# Heavy and light chain substitutions against an Imperialibacter DNA polymerase subunit beta

At the centre of this site sits a helix glutamate that one heavy-chain loop approached with four separate residues. The target was the DNA polymerase subunit beta from Imperialibacter, and the binder was an antibody Fv. Structures and outcomes alike were computed: the verdicts reflect predicted interface quality, and no experiment stands behind them.

Target sequence: MFVVDYISRREKEFSKVCSKNHVSKLYAFGSSVSNKFDAERSDIDLLVEINEADPVVKGSLLLDFLEDAELFFGRRVDMLTDQPIKNKILAENIERTKVLIYDREKQKVPA

Starting design, the first parent sequence: VH: EVQLVESGGGLMRPGGSLKLSCAASGFTFDDFHMSWVRQTPEKRLEWVAYITSLSTIIYYADTEKGRFTISRDNAKNTLYLQLSSLKIEDTAMYYCVRNDEEKDTMDYWGQGTSVTVSS VL: DIKMTQSPSSMYASLGERVTFTCKASQDVNNYLSWFQQRPGKSPKTLIYRATNLFDGVPSRFSGSGSGQDYSLTISSLEYEDMGVYFCLQVNPLTFTFGGGTKLELK

This is the structural model for those sequences.
């Protein structure tokens, strides 16, 4: 699985990108975690939770994280938030395929 | 010298729980991904669980789905495996294994800790 | 799931003999394959990574070859300390599948 292998080889850099932008949880989903992923051409689909109560500040963190994630992965990232998803088929596909790739609570304060 | 020392094995009844530990030394523990691998009485090797150096990614073999929990404490240089809802087929020698992602292999193995589950 | 098949389960050889172990994957594993030795009563030791590369401290009489679905481990001249069970492993960061092993016994 490309996304997970890519992160595992660059885990310290990835952890810094997530923590800098106050990410609490991050999932990859859909074709990004499937055998159909094209390492040269596919976009990465992410579902993100950002630890921020102020929606203006949260929006700024989300845009900054999108930019940093695209730099980290070296490709386009399609980013969804933790807001309710109206499309039932899409919501079910996300829930069925999602893979946890970052969780702030599982990160040990300096190892 | 890389050393991996497992402990916490024992004799259990089905449905019981154990927590296995692996003390690591001789290398920078938080630079390495780690695995648990078990060897059955029939001598087959089965990968059980994998955890990345900062616990970002955790993955389990399908046969252990929901029953086992891998964790690590990088401040203590210790890898853990919580075994729950033990079955007779979980009887095995459990090895702590270091993953080398540059070489794409399991490069160092401990001596193992024995888990026996019987009625 | 990838299935790794090692056969035969046992083989016999004499000291100084060339010995070859085989491992077949159910699909192409792109040389992400390792070989391990387990001496009697000991834990496994890594011999070969990425199909052909000798792990540190492994004697040069060991070599790995193959590609695609078919891989081999060769001992050019068998020594007494080479007795044990040899395992292959398909290695992917999130999925790891061992072969069933081949036991090497002295004639």
């Amino acid at each position: 699985m490309f996304v997970v292998d890519y992160i595992s080889r660059r885990e310290k850099e990835f952890s810094k990108v997530c923590s800098k932008n106050h990410v609490s949880k991050l999932y990859a989903f859909g074709s990004s975690v499937s055998n159909k992923f094209d390492a040269e051409r596919s976009d990465i689909d992410l579902l993100v939770e950002i630890n921020e109560a102020d929606p203006v500040v949260k929006g700024s963190l989300l845009l900054d994280f999108l930019e940093d994630a695209e730099l980290f992965f070296g490709r386009r990232v399609d980013m969804l938030t933790d807001q309710p998803i109206k499309n039932k088929i899409l919501a079910e596909n996300i829930e069925r395929t999602k893979v946890l790739i970052y969780d702030r609570e599982k990160q040990k304060v300096p190892a | 010298e890389v050393q991996l020392v497992e402990s916490g094995g024992g004799l259990m009844r089905p449905g019981g729980s154990l927590k296995l530990s692996c003390a690591a030394s001789g290398f920078t523990f938080d630079d390495f991904h780690m695995s648990w691998v078990r060897q059955t009485p029939e001598k087959r090797l089965e990968w059980v669980a994998y955890i990345t150096s900062l616990s970002t990614i955790i993955y389990y073999a399908d046969t252990e789905k929901g029953r086992f929990t891998i964790s690590r404490d990088n401040a203590k240089n210790t890898l853990y495996l919580q075994l729950s809802s033990l079955k007779i087929e979980d009887t095995a020698m459990y090895y702590c294994v270091r993953n080398d992602e540059e070489k794409d292999t399991m490069d160092y193995w401990g001596q193992g800790t024995s888990v026996t589950v019987s009625s | 799931d990838i299935k790794m098949t090692q056969s035969p389960s046992s083989m016999y050889a004499s000291l100084g003999e060339r010995v070859t172990f085989t491992c077949k994957a159910s699909q192409d594993v792109n040389n992400y394959l390792s070989w391990f030795q387990q001496r009697p009563g000991k834990s496994p030791k890594t011999l070969i990574y990425r199909a052909t590369n000798l792990f540190d401290g492994v004697p040069s009489r060991f070599s790995g070859s193959g590609s695609g679905q078919d891989y081999s481990l060769t001992i050019s001249s068998l020594e007494y300390e080479d007795m044990g069970v040899y395992f292959c492993l398909q290695v992917n960061p999130l999925t790891f599948t061992f072969g069933g092993g081949t036991k090497l016994e002295l004639k």

Numbering runs sequentially along each chain. The glutamate was target E11. In the starting model, heavy T52, S53, L54 and T56, all in CDR-H2, bonded to it. Around it, heavy D31 paired with target K12, heavy E101 and D104 met target R9, and light P93 and L94 rested on target D5 and V4.

## Heavy T56D

T56 sat in CDR-H2. Its backbone and side chain both hydrogen-bonded to target E11, its side chain also reached Q107, and it lay against E11 and F14. The substitution put an acid there.

For the binder carrying T56D, association with the target was predicted to be strongly disfavored relative to the parent sequence, which stayed in place. The model settled on no reliable docked arrangement, so there were no new contacts to read. A likely reason is charge: aspartate would have brought a second negative group close to E11.

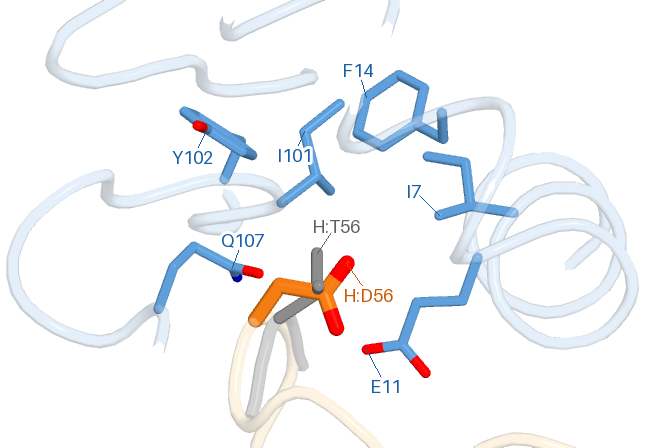
Heavy T56D laid onto the earlier design's pose, old side chain gray and new one orange, with target I7, E11, F14, I101, Y102 and Q107 in blue. In every panel, a dashed line is a polar contact in that particular model; the text follows the consensus of the predictions, so the two can differ.

## Heavy S55T/I57N/E101L

Three heavy-chain positions changed together. In CDR-H2, S55 touched target K106 and I57 lay against V4 and I7. In CDR-H3, E101 hydrogen-bonded to R9 through its own backbone, used its side chain to bond R9's backbone, and also rested on R9.

The sequence containing S55T/I57N/E101L was predicted to bind the target more loosely, and the parent sequence was retained. The variant's pose was too uncertain to give contacts. Polar asparagine probably suited the greasy V4 and I7 less well than isoleucine had, but the three effects could not be separated.

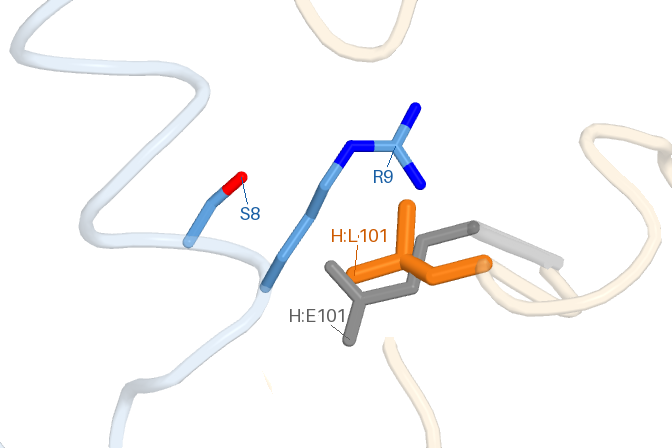
Heavy E101L near target S8 and R9.

## Heavy H33Y/L54I/D104Y

H33, in CDR-H1, used its side chain to bond the backbone of target S8. L54, in CDR-H2, made backbone hydrogen bonds to E11 and Q107 and lay against E11 and K12. D104, in CDR-H3, formed a salt bridge with R9. All three were replaced at once.

Summary for H33Y/L54I/D104Y: a large predicted setback, with the parent sequence unchanged. No dependable interface emerged from the model. Losing the negative charge opposite R9 may have contributed, since tyrosine cannot form that salt bridge; the shares of the other two substitutions remained unknown.

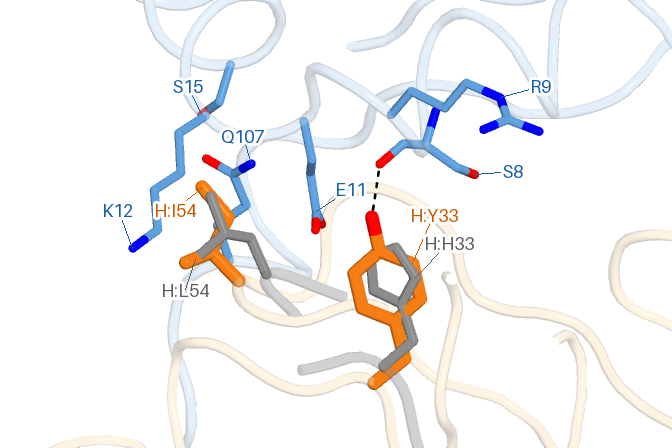
Heavy L54I and H33Y, with target S8, R9, E11, K12, S15 and Q107.

## Heavy E101T

This variant returned to E101 alone, swapping the acid for a small, neutral, polar residue. The glutamate still made its backbone bond, side-chain bond and surface contact, all with target R9.

Predicted affinity for the E101T variant went up by a plain margin, and the substitution was carried forward. T101 kept only the backbone hydrogen bond to R9. By contact count alone, this looked like a loss, and by charge, glutamate seemed the better partner for arginine. The contacts therefore did not explain the gain.

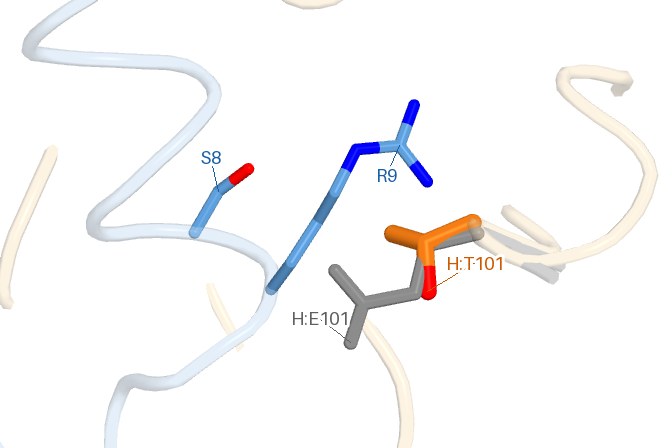
Heavy E101T beside target S8 and R9.

## Heavy L54K

L54 held its backbone bonds to target E11 and Q107 while its greasy side chain lay over E11 and K12. Lysine kept a long chain but ended it in a positive charge.

Re: L54K on this binder, the model expected it to bind the target far more loosely, so leucine stayed in the parent sequence. The docked position was not reliable enough to show what lysine touched. Repulsion from the like charge of K12 is a plausible cause, one that proximity to E11 evidently did not offset.

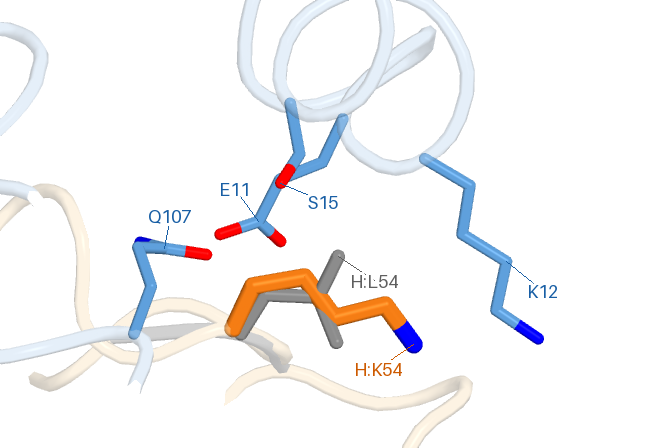
Heavy L54K laid onto the earlier design's pose, with target E11, K12, S15 and Q107.

## Heavy S53K

S53, next to L54 in CDR-H2, bonded target E11 twice over, once through its backbone and once through its side chain. Lysine placed a positive charge near that acid.

For the binder carrying S53K, association was predicted to be heavily disfavored relative to the parent sequence, which was kept. Opposite charges might have been expected to help here, yet the model found no trustworthy pose. The side chain's greater size may have been the problem at a position held by a small residue, although no contacts were available to test that.

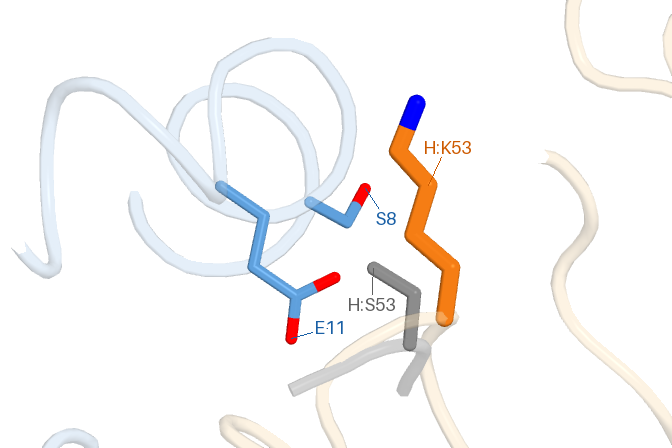
Heavy S53K with target S8 and E11.

## Heavy T101P

T101, the CDR-H3 residue now in the parent sequence, touched the target through one backbone hydrogen bond to R9. Proline replaced it.

The sequence containing T101P was predicted to bind the target more loosely, and threonine remained. P101 showed the same backbone hydrogen bond to R9, so the listed contacts gave no reason for the decline.

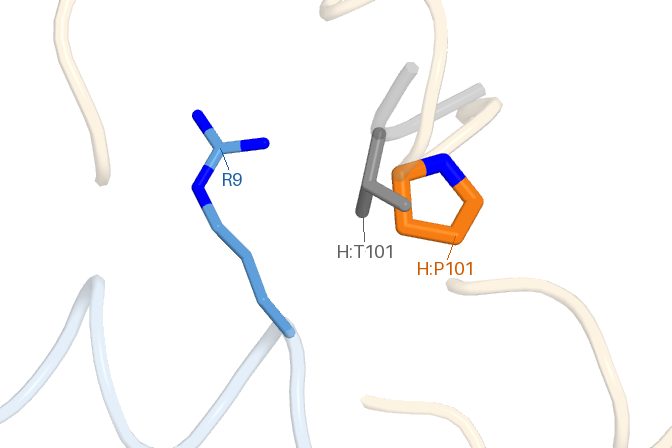
Heavy T101P and target R9.

## Heavy T52L/S55G/T101E

T52 in CDR-H2 hydrogen-bonded to target E11 through its side chain, S55 touched K106, and T101 made its backbone bond to R9. Leucine, glycine and glutamate took their places, the last restoring the starting residue.

Summary for T52L/S55G/T101E: a large predicted setback, and none of the three was adopted. The model gave no confident placement. Leucine cannot replace the side-chain hydrogen bond that T52 made to E11, which may be part of the answer, but the grouping left blame unassigned.

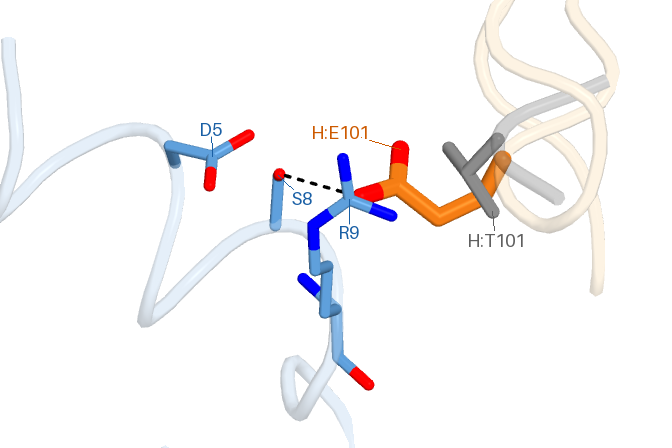
Heavy T101E with target D5, S8 and R9.

## Heavy T56F

Position 56 came up again, this time with a large aromatic residue. T56 in the parent sequence hydrogen-bonded to target E11 through backbone and side chain, bonded Q107, and lay against E11, F14 and I101.

Predicted affinity for the T56F variant went up plainly, and phenylalanine joined the parent sequence. F56 gave up those hydrogen bonds but spread over E11, S15, Y102, D103, K106 and Q107. Nearby, S55 gained a backbone hydrogen bond to K106, while L54 lost its backbone bond to Q107. The broad contact of a bulky aromatic ring probably outweighed the lost polar contacts.

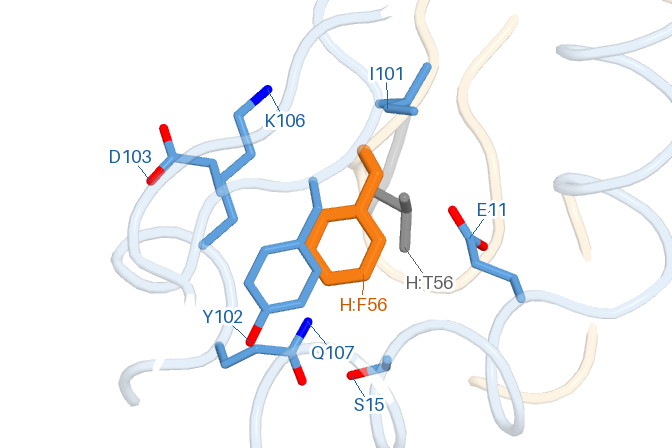
Heavy T56F with target E11, S15, I101, Y102, D103, K106 and Q107.

## Light L94F

L94, in CDR-L3 of the light chain, rested on target V4. Phenylalanine offered a larger, aromatic surface.

Re: L94F on this binder, the prediction was looser binding, and the parent sequence kept leucine. F94 still lay against V4 and also reached D5 and S8. More contacts did not bring a better result, and the contacts themselves did not say why.

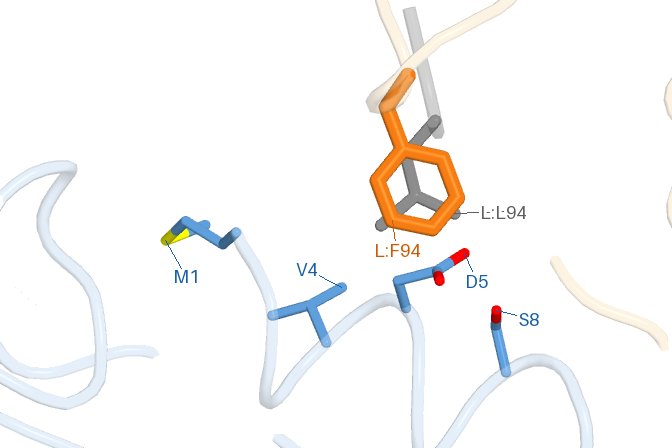
Light L94F with target M1, V4, D5 and S8.

## Heavy S53A

S53 still bonded target E11 through both backbone and side chain. Alanine removed the hydroxyl while staying small.

For the binder carrying S53A, association was predicted to be about on par with the parent sequence, which was left as it was. A53 kept the backbone hydrogen bond to E11 and lost only the side-chain one. The serine hydroxyl therefore seemed to add little here.

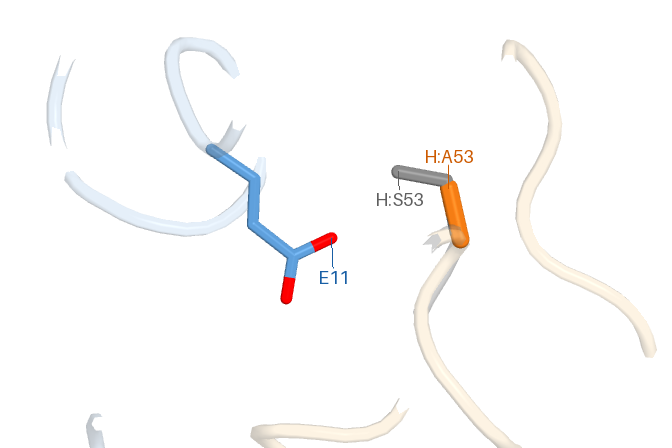
Heavy S53A and target E11.

## Heavy L54Y/S55T with light P93Q

In heavy CDR-H2, L54 made a backbone bond to target E11 and lay against E11 and K12, while S55 bonded K106 through its backbone and also touched it. In light CDR-L3, P93 rested on D5. All three changed.

The sequence containing L54Y/S55T and light P93Q was predicted to bind the target far more loosely, and the parent sequence stood. No firm pose was available. Tyrosine's bulk may have fitted poorly where leucine had sat, but the variant did not isolate it.

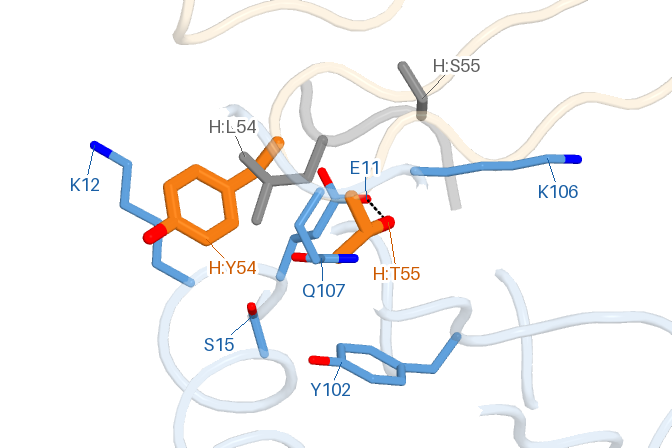
Heavy L54Y and S55T with target E11, K12, S15, Y102, K106 and Q107.

## Heavy S53A/F56Y with light Y32L

S53 bonded E11 as before, and F56 covered target E11, S15, Y102, D103, K106 and Q107. Light Y32, in CDR-L1, had no steady contact with the target. This variant combined alanine, tyrosine and leucine at those positions.

Summary for S53A/F56Y with light Y32L: a plain predicted improvement, and all three were carried forward. Y56 kept the whole aromatic footprint and added a hydrogen bond to S15. A53 kept its backbone bond to E11, L54 regained one to Q107, and light L32 still touched nothing steadily. The added polar contact at Y56 is a reasonable explanation, but the gain belonged to the combination.

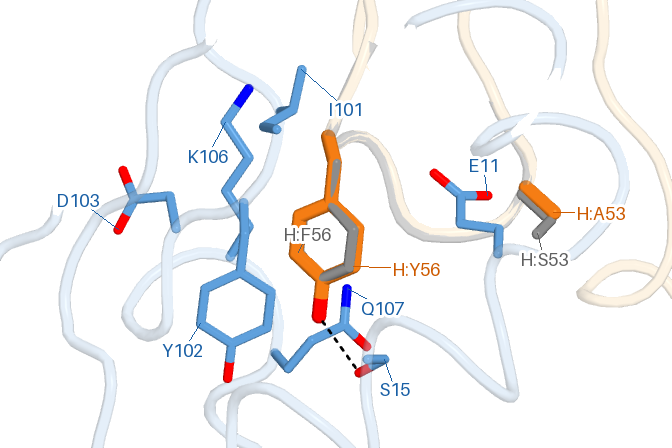
Heavy F56Y and S53A with target E11, S15, I101, Y102, D103, K106 and Q107.

## Heavy H33N/A53S/Y56F

H33 bonded the backbone of target S8 and lay against that residue. A53 held E11 through its backbone. Y56 combined its wide aromatic contact with the hydrogen bond to S15. The variant changed all three, returning positions 53 and 56 to earlier residues.

Predicted affinity for the H33N/A53S/Y56F variant went down, and the parent sequence was unchanged. N33 kept the bond to S8's backbone but not the surface contact. S53 made only the backbone bond to E11. F56 lost the S15 bond and its contacts with D103 and K106, and S55 lost its backbone bond to K106. New contacts from T52 to S8 and T101 to R9 did not compensate. Loss of tyrosine's polar group fits the decline, without being isolated as its cause.

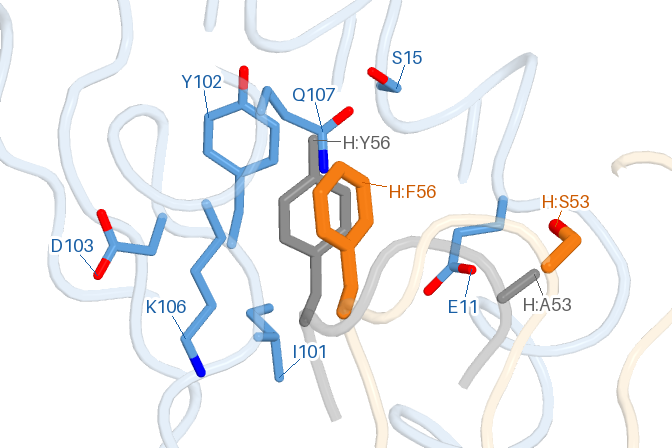
Heavy Y56F and A53S with target E11, S15, I101, Y102, D103, K106 and Q107.

## Light L94M

Light L94 still rested on target V4. Methionine offered another greasy side chain, without an aromatic ring.

Re: L94M on this binder, it was expected to bind the target about as well as the parent sequence, so leucine stayed. M94 touched V4 and D5. Similar polarity probably made the two residues interchangeable here.

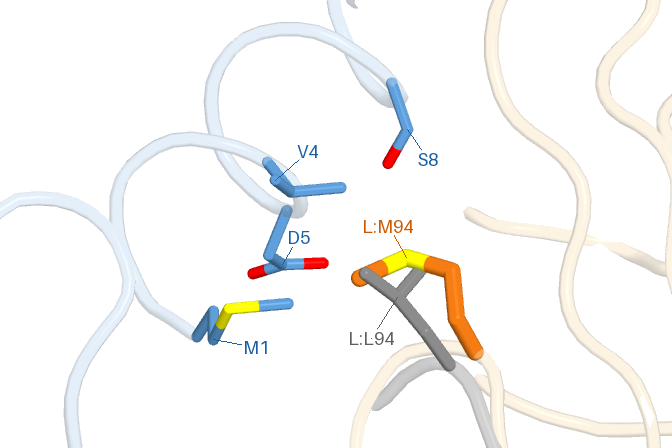
Light L94M with target M1, V4, D5 and S8.

## The final design

The best design was the variant that brought in heavy S53A/F56Y and light Y32L on top of E101T. Relative to the start, it carried heavy S53A, T56Y and E101T plus light Y32L, and it was predicted to be far better.

Final design: VH: EVQLVESGGGLMRPGGSLKLSCAASGFTFDDFHMSWVRQTPEKRLEWVAYITALSYIIYYADTEKGRFTISRDNAKNTLYLQLSSLKIEDTAMYYCVRNDTEKDTMDYWGQGTSVTVSS VL: DIKMTQSPSSMYASLGERVTFTCKASQDVNNLLSWFQQRPGKSPKTLIYRATNLFDGVPSRFSGSGSGQDYSLTISSLEYEDMGVYFCLQVNPLTFTFGGGTKLELK

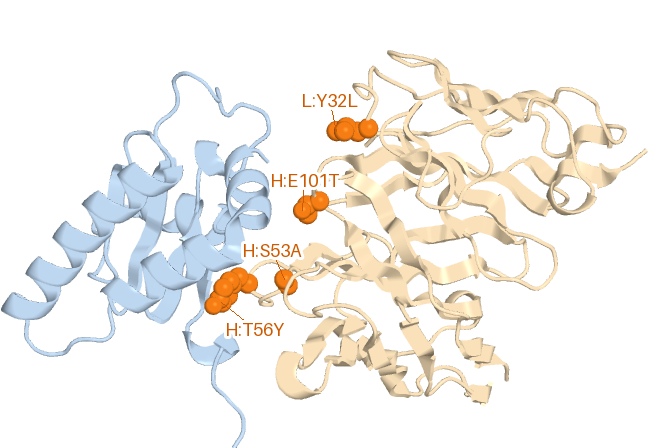
The whole final complex, target pale blue and binder pale orange, with side chains that differ from the start as orange spheres.

## What this target wants from a binder

The predictions favored a heavy-chain-led interface centred on CDR-H2. Position 56 wanted a large aromatic residue: phenylalanine improved on threonine, tyrosine was part of a further gain, and aspartate beside E11 fared very badly. Position 53 favored a small residue, with serine and alanine nearly equal and lysine strongly disfavored. Position 54 favored leucine; lysine failed alone, while isoleucine and tyrosine failed only in groups, so the case against them is weaker.

At position 101, threonine was favored over glutamate and proline, for reasons the contacts did not reveal. Acids at heavy D30 and D31 facing K12, and at D104 facing R9, suited the target's positive charges in the final model. D104 was changed only within a losing group, and the other two were never tested. Heavy H33 bonding S8, T52 bonding E11 and I57 against V4 and I7 also looked worth keeping, though each was changed only in combination.

On the light chain, position 94 favored a greasy, non-aromatic residue against V4, with leucine and methionine about equal and phenylalanine worse. The main things to avoid were added negative charge beside E11, positive charge beside K12, and the assumption that more contacts must mean a better predicted interface.